# A nanobody against a DUF4878 domain-containing protein, residue by residue

The target is a DUF4878 domain-containing protein from Campylobacterota, possibly one domain of a longer chain.

Target sequence: MPTREPQDIVAAYYQALYAGDLAEVKKLMKRESYFMTLESFGLRLALKDPLFRSQLKEIENPETLKEVETKLSGELASRRKNPQIEITSADLNGPGRQTVHFKEDGREKVLYFSKEDEGWKINYYAGRKVSATE

Starting nanobody, numbered sequentially along the chain: QVQLQESGGGLVQPGGSLRLSCSASGSNFSILLRGWYRQALGKQRELVANITSDGETYYIDSVKGRFTISRDNAKNMVYLQMNSLKPEDTAVYFCNALARDRSKFFNWRDYWGQGTQVTVSS

In silico complex, binder last:
């Protein structure tokens, strides 16, 4: 099956994120990494909205997850961001693992990827180094 | 888990100032948010101010410009500087933390101090 390369996923991820298209964001990442993304980007809402804050604590519940996604989708789109993404390298870290270094509006960033049956996915845990035992 | 302890409450005249302090102790936890809530007699507890680990703040409208939330990460402290106090600020003030046990995935919980009384009376 043809799949997107990690470096192309970085741009797609930021585009989907700031469009508030969380369905697309979810497809681009591992499930646990998607939930970490909801946590990180939901912080601004949790600061000022006690109900959303309570809902964030229960995102494993599918109905609560839908409500969180709806609120966060709207808030992300309201930011009106279109960051400039510049890929600087894409490196193999082992079988089915890649690291992409890039700049977001000139700021140095990194995303980690693991290869799944459906293709490459953003996976924050894929950045863990595998030590050579020597 | 997380233990929170407030201090700094008291009796003050209208227009006066108080500084509340909140220490946090415990091990093996991450704190996402810290904040202050208050509860006046016969009323529901309400948010006053929140602060993130990276210093972003939020205040309810009735305290904006008068109250300042701040933090000292090295001391694990959060502060609420309350200036230009009014009788309607009279309440028990509760320190709050939204925190997660590092050993658990998506198990964020609210932790509360026992409260400190602030009374603004002429």
């Amino acid at each position: 099956m043809p799949t997107r390369e990690p470096q192309d996923i970085v741009a797609a991820y930021y585009q989907a994120l700031y469009a508030g298209d969380l369905a697309e964001v979810k497809k681009l990442m591992k499930r646990e990494s998607y939930f970490m993304t909801l946590e990180s980007f939901g912080l601004r809402l949790a600061l000022k909205d006690p109900l959303f804050r309570s809902q964030l604590k229960e995102i494993e519940n599918p109905e609560t997850l839908k409500e969180v996604e709806t609120k966060l989708s709207g808030e992300l789109a309201s930011r009106r961001k279109n960051p400039q993404i510049e890929i600087t390298s894409a490196d193999l870290n082992g079988p089915g693992r890649q690291t992409v270094h890039f700049k977001e509006d000139g700021r140095e960033k990194v995303l980690y990827f693991s290869k799944e049956d459906e293709g490459w996915k953003i996976n924050y845990y894929a950045g863990r180094k595998v030590s050579a035992t020597e | 888990q997380v233990q929170l302890q407030e201090s700094g409450g008291g009796l003050v005249q209208p227009g006066g100032s108080l500084r509340l302090s909140c220490s946090a102790s415990g091990s093996n936890f991450s704190i996402l948010l810290r904040g202050w809530y208050r509860q006046a007699l016969g009323k529901q507890r309400e948010l006053v101010a929140n602060i993130t680990s990276d210093g972003e703040t939020y205040y309810i409208d009735s305290v904006k410009g008068r109250f300042t939330i701040s933090r000292d990460n090295a001391k694990n402290m959060v502060y609420l500087q309350m200036n230009s106090l009014k009788p309607e600020d009279t309440a028990v003030y509760f320190c709050n933390a939204l925190a997660r046990d590092r050993s658990k995935f998506f198990n964020w919980r609210d932790y509360w101090g026992q409260g400190t009384q602030v009374t603004v009376s002429s």

Every structure and every outcome below was computed with a model that judges the interface; nothing was measured in a laboratory.

## CDR2 and the target's Arg44

Trial 1 made the substitution E56D in CDR2. In silico it performed about the same as the template, which stayed as it was. Glu56 had formed a salt bridge with the target's Arg44 and rested against the target's Leu47. Asp56 lost the salt bridge and kept only a slight touch on Leu47. Aspartate carries the same charge on a shorter side chain, so it probably fell short of Arg44, yet the prediction showed no clear cost.

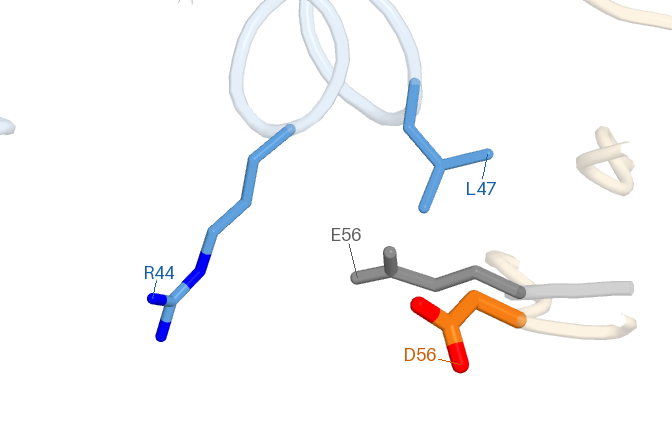
E56D, with the old side chain in gray, the new one in orange and the target's Arg44 and Leu47 in blue. The close-ups each come from a single predicted structure, whose polar contacts are dashed; the text follows the consensus of the predictions, so the two can differ.

Trial 2 tested D54N, two positions earlier in the same loop. The variant was neither a better nor a poorer predicted binder, and the template was kept. Asp54 had no steady contact with the target, and neither did Asn54. The swap removed a negative charge while keeping a similar size. With nothing on the target engaged before or after, a neutral result is unsurprising.

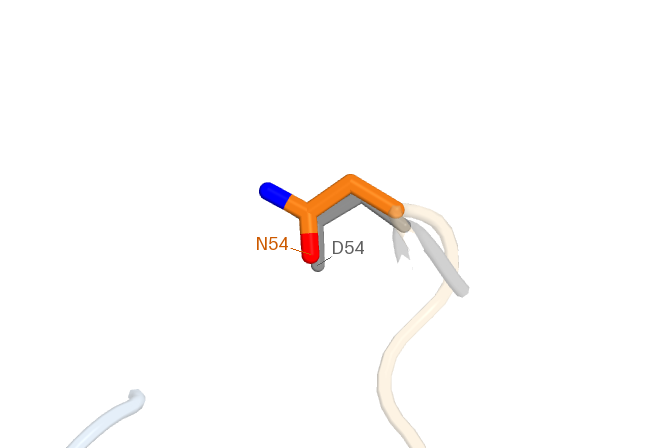
D54N, with no target residue close enough to be drawn.

## The end of CDR3

Trial 3 introduced R109G near the end of CDR3. This was predicted to impair binding severely, so the template did not change. Arg109 had made only a marginal contact with the target's Lys57, and the model could not settle on a reliable placement for the glycine variant. That slim contact does not explain so large a loss. Glycine has no side chain and is unusually flexible, so the loop itself may have been disturbed, though this is an inference.

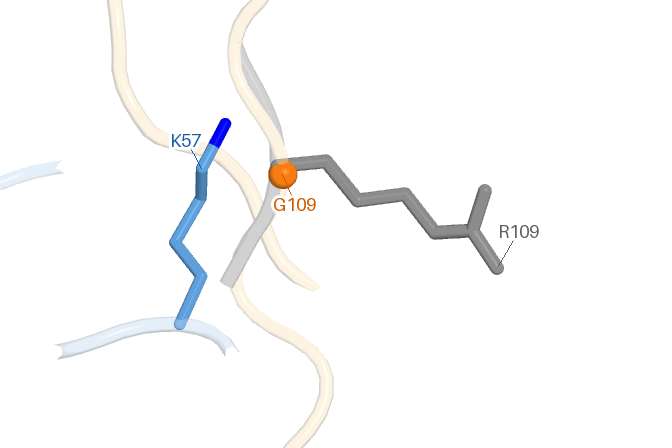
R109G, with the variant laid onto the earlier design's pose and the target's Lys57 drawn.

## CDR1 and CDR2 over the target's leucines

Trial 4 combined L33I in CDR1, T52L in CDR2 and N107D in CDR3. The triple variant L33I/T52L/N107D outperformed the template in silico and became the new template, carrying all three substitutions forward. Ile33 kept the contacts of Leu33 with the target's Leu43, Ala46 and Leu47 but gave up the one with Arg53. Leu52 still covered Leu43 and Leu47, as Thr52 had, and added Arg44. Position 107 touched nothing steadily in either form.

Other binder residues changed partners too. Asp54 gained a salt bridge with the target's Arg44, Arg100 gained one with the target's Glu39, and Phe106 now lay against Glu39, while Tyr37 lost its hydrogen bond to Arg53. Exchanging polar threonine for greasy leucine beside two target leucines is a plausible source of the gain, but the three substitutions were never separated.

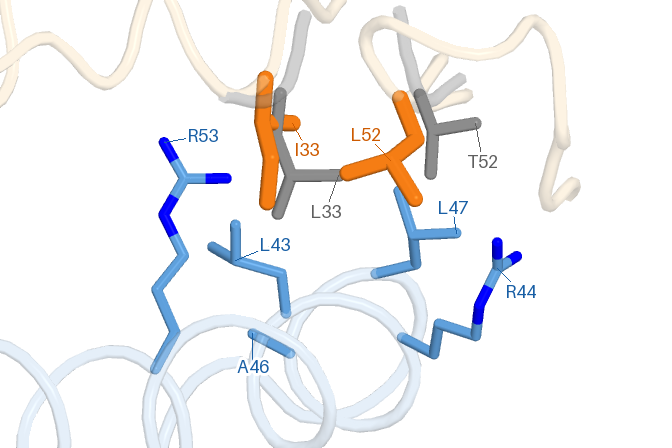
L33I and T52L, with the target's Leu43, Arg44, Ala46, Leu47 and Arg53 drawn.

Trial 5 returned to E56D, now on the new template. Here it was a far poorer predicted binder, and the template stayed. Glu56 had again bridged to the target's Arg44 and rested on Leu47, whereas the aspartate variant gave no placement the model could trust. The shorter acid may reach Arg44 less well, but the same substitution had cost nothing visible in trial 1. The contacts do not show why the newer template was so much more sensitive.

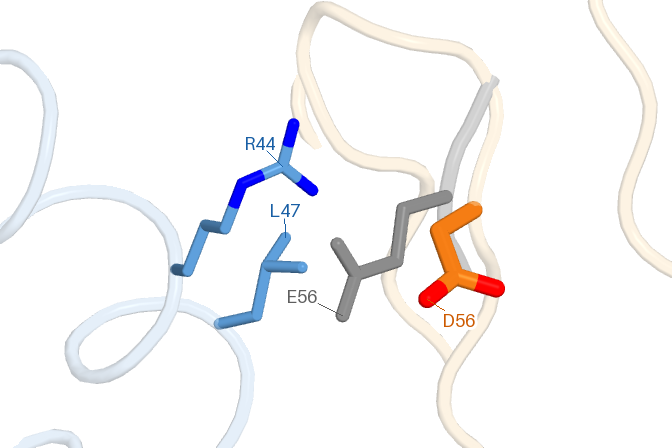
E56D, with the variant laid onto the earlier design's pose and the target's Arg44 and Leu47 drawn.

## CDR3 around the target's Glu39

Trial 6 repeated R109G in CDR3 on this template. Once more it underperformed by a wide margin in silico, and the template was unchanged. Arg109 had no steady target contact this time, and the variant again lacked a dependable pose. A lost contact therefore cannot be the reason. An effect on the loop's own shape remains the likelier reading.

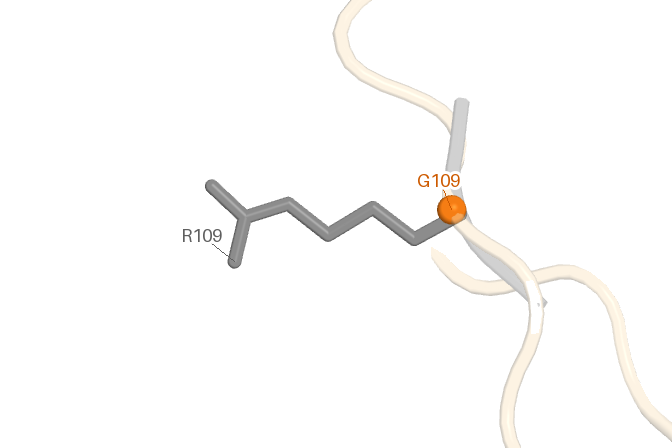
R109G, with the variant laid onto the earlier design's pose and no target residue close enough to be drawn.

Trial 7 placed W108I in CDR3. This single substitution was predicted to improve binding, and Ile108 was carried into the new template. Trp108 had hydrogen-bonded to the target's Glu39 and lain against Glu39, Leu43 and Leu56. Ile108 kept contact with Glu39, without the hydrogen bond, and met Lys57 instead of the two leucines. Nearby, the binder's Leu32 now reached Glu39 and Glu56 rested more fully on Arg44, while Asp54 lost its salt bridge with Arg44. The smaller side chain may simply have let its neighbors settle closer, since its own contacts did not grow.

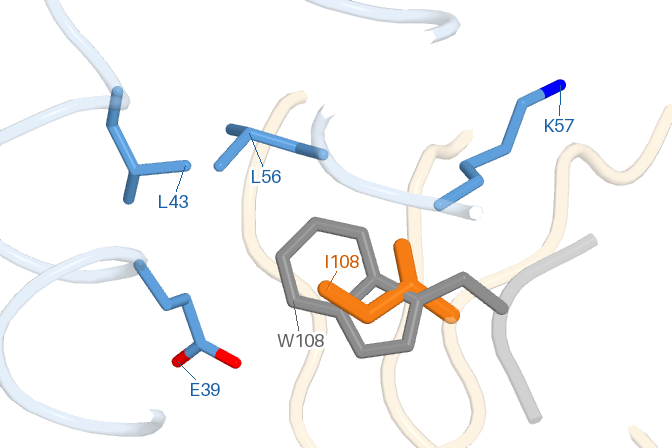
W108I, with the target's Glu39, Leu43, Leu56 and Lys57 drawn.

Trial 8 joined Y58H in CDR2 to R100Q and F106L in CDR3. Y58H/R100Q/F106L was a much poorer predicted binder, so the template held. Before the change, Tyr58 covered the target's Leu47 and Lys48, Arg100 formed a salt bridge with Glu39, and Phe106 sat among Phe35, Glu39 and Ile59. No trustworthy pose emerged for the variant. Neutral glutamine cannot form a salt bridge with Glu39, which probably hurt, but the trial cannot divide the blame among its three substitutions.

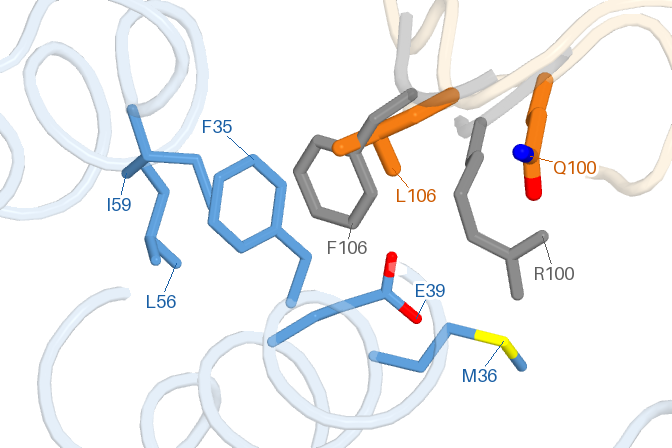
R100Q and F106L, with the variant laid onto the earlier design's pose and the target's Phe35, Met36, Glu39, Leu56 and Ile59 drawn.

Trial 9 changed a CDR3 residue with S103R. Predicted binding was essentially level with the template, which remained in place. Neither Ser103 nor Arg103 had a steady target contact, so even a large, charged side chain found no partner here. The salt bridge between the binder's Asp54 and the target's Arg44 reappeared, with no visible benefit in the ranking.

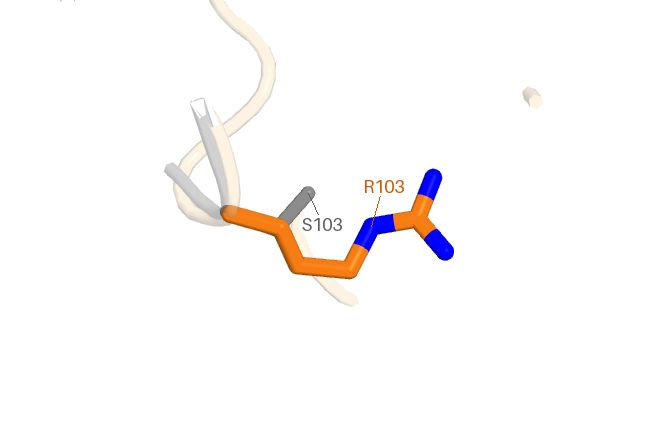
S103R, with no target residue close enough to be drawn.

## All three loops against the helices

Trial 10 brought together I33T in CDR1, Y58W in CDR2 and F105N in CDR3. I33T/Y58W/F105N underperformed the template in silico, which was therefore retained. Thr33 exchanged Ile33's contacts with the target's Leu43, Ala46 and Leu47 for a hydrogen bond to Arg53. Trp58 stayed on Leu47 and Lys48, just as Tyr58 had. Phe105 had touched the target's Arg31, Glu32, Phe35 and Glu60; Asn105 instead met Met36 and Tyr125, with a hydrogen bond to Tyr125.

Around them, Leu32, Arg100 and Phe106 all lost packing against Glu39, although Phe106 picked up Glu32 and Glu60, and Ile108 picked up Leu56. Two hydrophobic side chains had become polar, and the new hydrogen bonds apparently did not compensate. Which substitution mattered most is unknown.

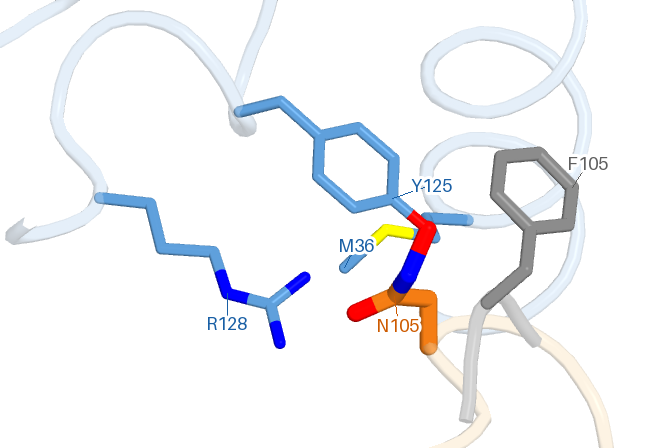
F105N, with the old binder laid onto the new pose and the target's Met36, Tyr125 and Arg128 drawn.

Trial 11 grouped three CDR3 substitutions, F106L, R109Y and D110G. F106L/R109Y/D110G was predicted to impair binding badly, and the template stood. Phe106 had rested on the target's Phe35, Glu39 and Ile59, Arg109 had grazed Lys57, and Asp110 had formed salt bridges with Arg53 and Lys57. The variant produced no reliable pose. Glycine at 110 removes the negative charge that held two basic target residues, a likely contributor, though the other two changes could have done harm as well.

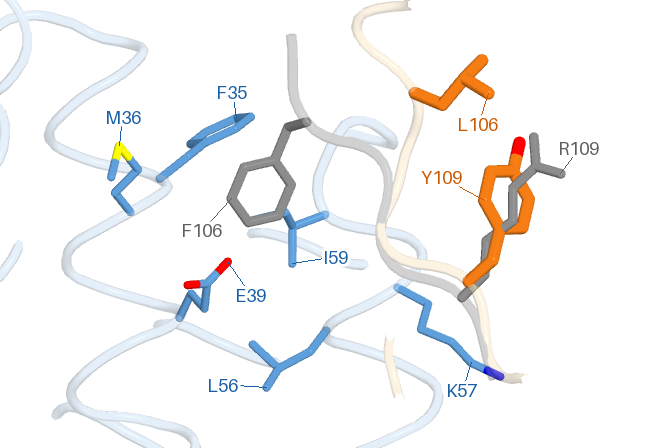
F106L and R109Y, with the variant laid onto the earlier design's pose and the target's Phe35, Met36, Glu39, Leu56, Lys57 and Ile59 drawn.

Trial 12 tried R34L in CDR1. The model ranked it on a par with the template, and nothing was carried forward. Arg34 had no steady contact with the target and Leu34 found none, so losing the positive charge had little to act on. Asp54's salt bridge with the target's Arg44 returned here too, again without a clear advantage.

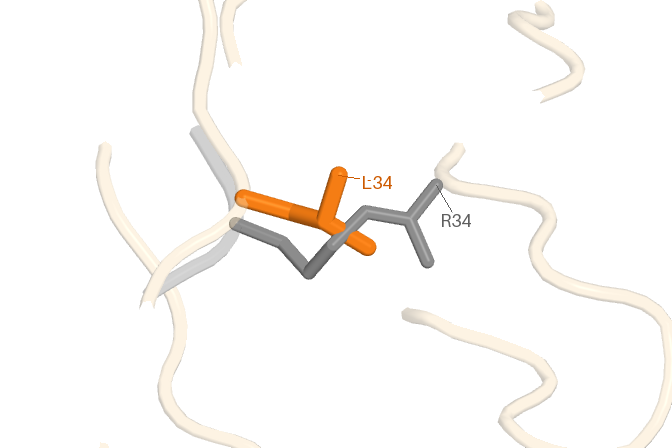
R34L, with no target residue close enough to be drawn.

Trial 13 united L32F in CDR1, Y58I in CDR2 and F106Y in CDR3. In silico, L32F/Y58I/F106Y fell far below the template, which was left unchanged. The whole binder shifted on the target. Leu32 had touched Glu39 and Leu43, but Phe32 met Met36; Ile58 left Leu47 and Lys48 for Leu43 and Arg44; Tyr106 gave up Phe35, Glu39 and Ile59 for Glu60. Ile33 also lost Leu43, and Glu56 lost its packing on Arg44. Phe32 and Tyr106 are each bulkier than the residue they replaced, which may have helped to push the binder out of place, but no single substitution can be held responsible.

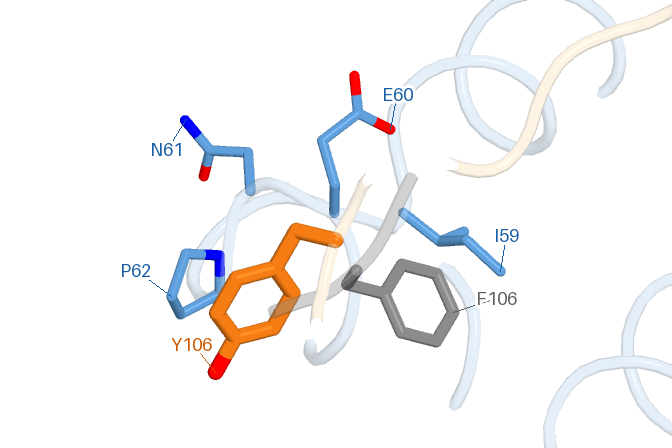
F106Y, with the old binder laid onto the new pose and the target's Ile59, Glu60, Asn61 and Pro62 drawn.

Trial 14 substituted D101S in CDR3. It was about as good a predicted binder as the template, which did not change. Asp101 had no steady target contact, nor did Ser101. Removing this negative charge therefore left the interface with nothing obvious to lose.

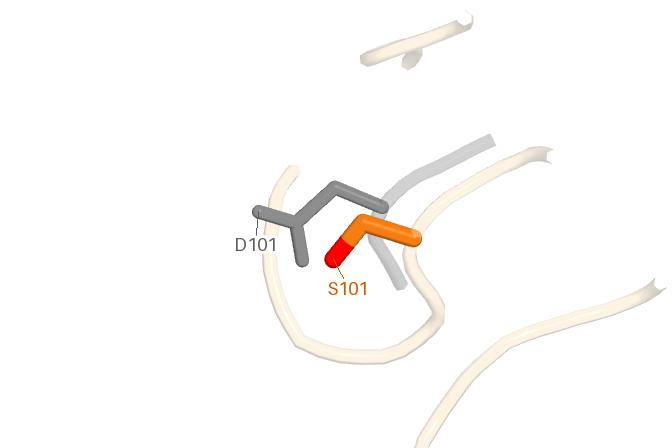
D101S, with no target residue close enough to be drawn.

Trial 15 assembled Y58M in CDR2 with F105R and I108E in CDR3. Y58M/F105R/I108E proved a drastically poorer predicted binder, and the template was kept. Tyr58 had covered the target's Leu47 and Lys48, Phe105 had met Arg31, Glu32, Phe35 and Glu60, and Ile108 had lain against Glu39 and Lys57. The variant had no pose worth reading. Glu108 would bring a negative charge near the target's Glu39, a plausible source of repulsion, but the three effects cannot be separated.

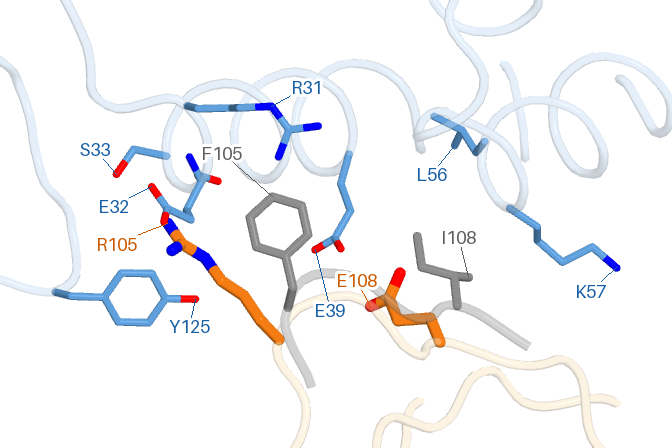
F105R and I108E, with the variant laid onto the earlier design's pose and the target's Arg31, Glu32, Ser33, Glu39, Leu56, Lys57 and Tyr125 drawn.

## The assembled interface

The best design overall was the template set in trial 7, which carries L33I/T52L/N107D/W108I. It is a far better predicted binder than the starting nanobody, and the model is moderately confident in its interface.

Final nanobody: QVQLQESGGGLVQPGGSLRLSCSASGSNFSILIRGWYRQALGKQRELVANILSDGETYYIDSVKGRFTISRDNAKNMVYLQMNSLKPEDTAVYFCNALARDRSKFFDIRDYWGQGTQVTVSS

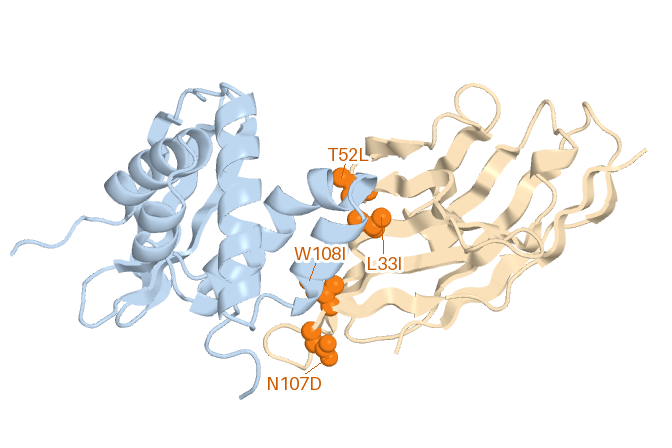
The whole final complex, with the target in pale blue, the binder in pale orange and the side chains that differ from the start as orange spheres.

## What this target wants from a binder

The predictions favor a greasy surface from CDR1 and CDR2 over the target's Leu43, Ala46 and Leu47. Leucine at 32, isoleucine at 33 and leucine at 52 supply it in the best design. Polar threonine at 33 appeared only in a losing combination, so the case against it is suggestive. Tyr58 covers Leu47 and Lys48, and no variant there came out ahead, though none was tested alone. The side chain of Asn50 hydrogen-bonds to the backbone of Leu47, a contact that was never challenged.

Charge should be matched to the target. Glu56 pairs with Arg44, and the shorter aspartate ranged from neutral to very costly depending on the template. Arg100 pairs with Glu39, and Asp110 with Arg53 and Lys57; both were lost only in company, with large predicted penalties. The salt bridge from Asp54 to Arg44 came and went without tracking the outcomes, so it looks optional.

In CDR3, the predictions favor phenylalanine at 105 and 106, against the target's Phe35 and its neighbors, though their replacements were always tested in groups. At 108, isoleucine outperformed tryptophan in a clean comparison, while glutamate there belonged to a failed combination. Arg109 is best left alone: glycine was severely penalized twice, even though arginine contributes little direct contact. Positions 34, 101 and 103 tolerated the single changes tried, which makes them poor places to look for gains but reasonable ones to adjust for other reasons.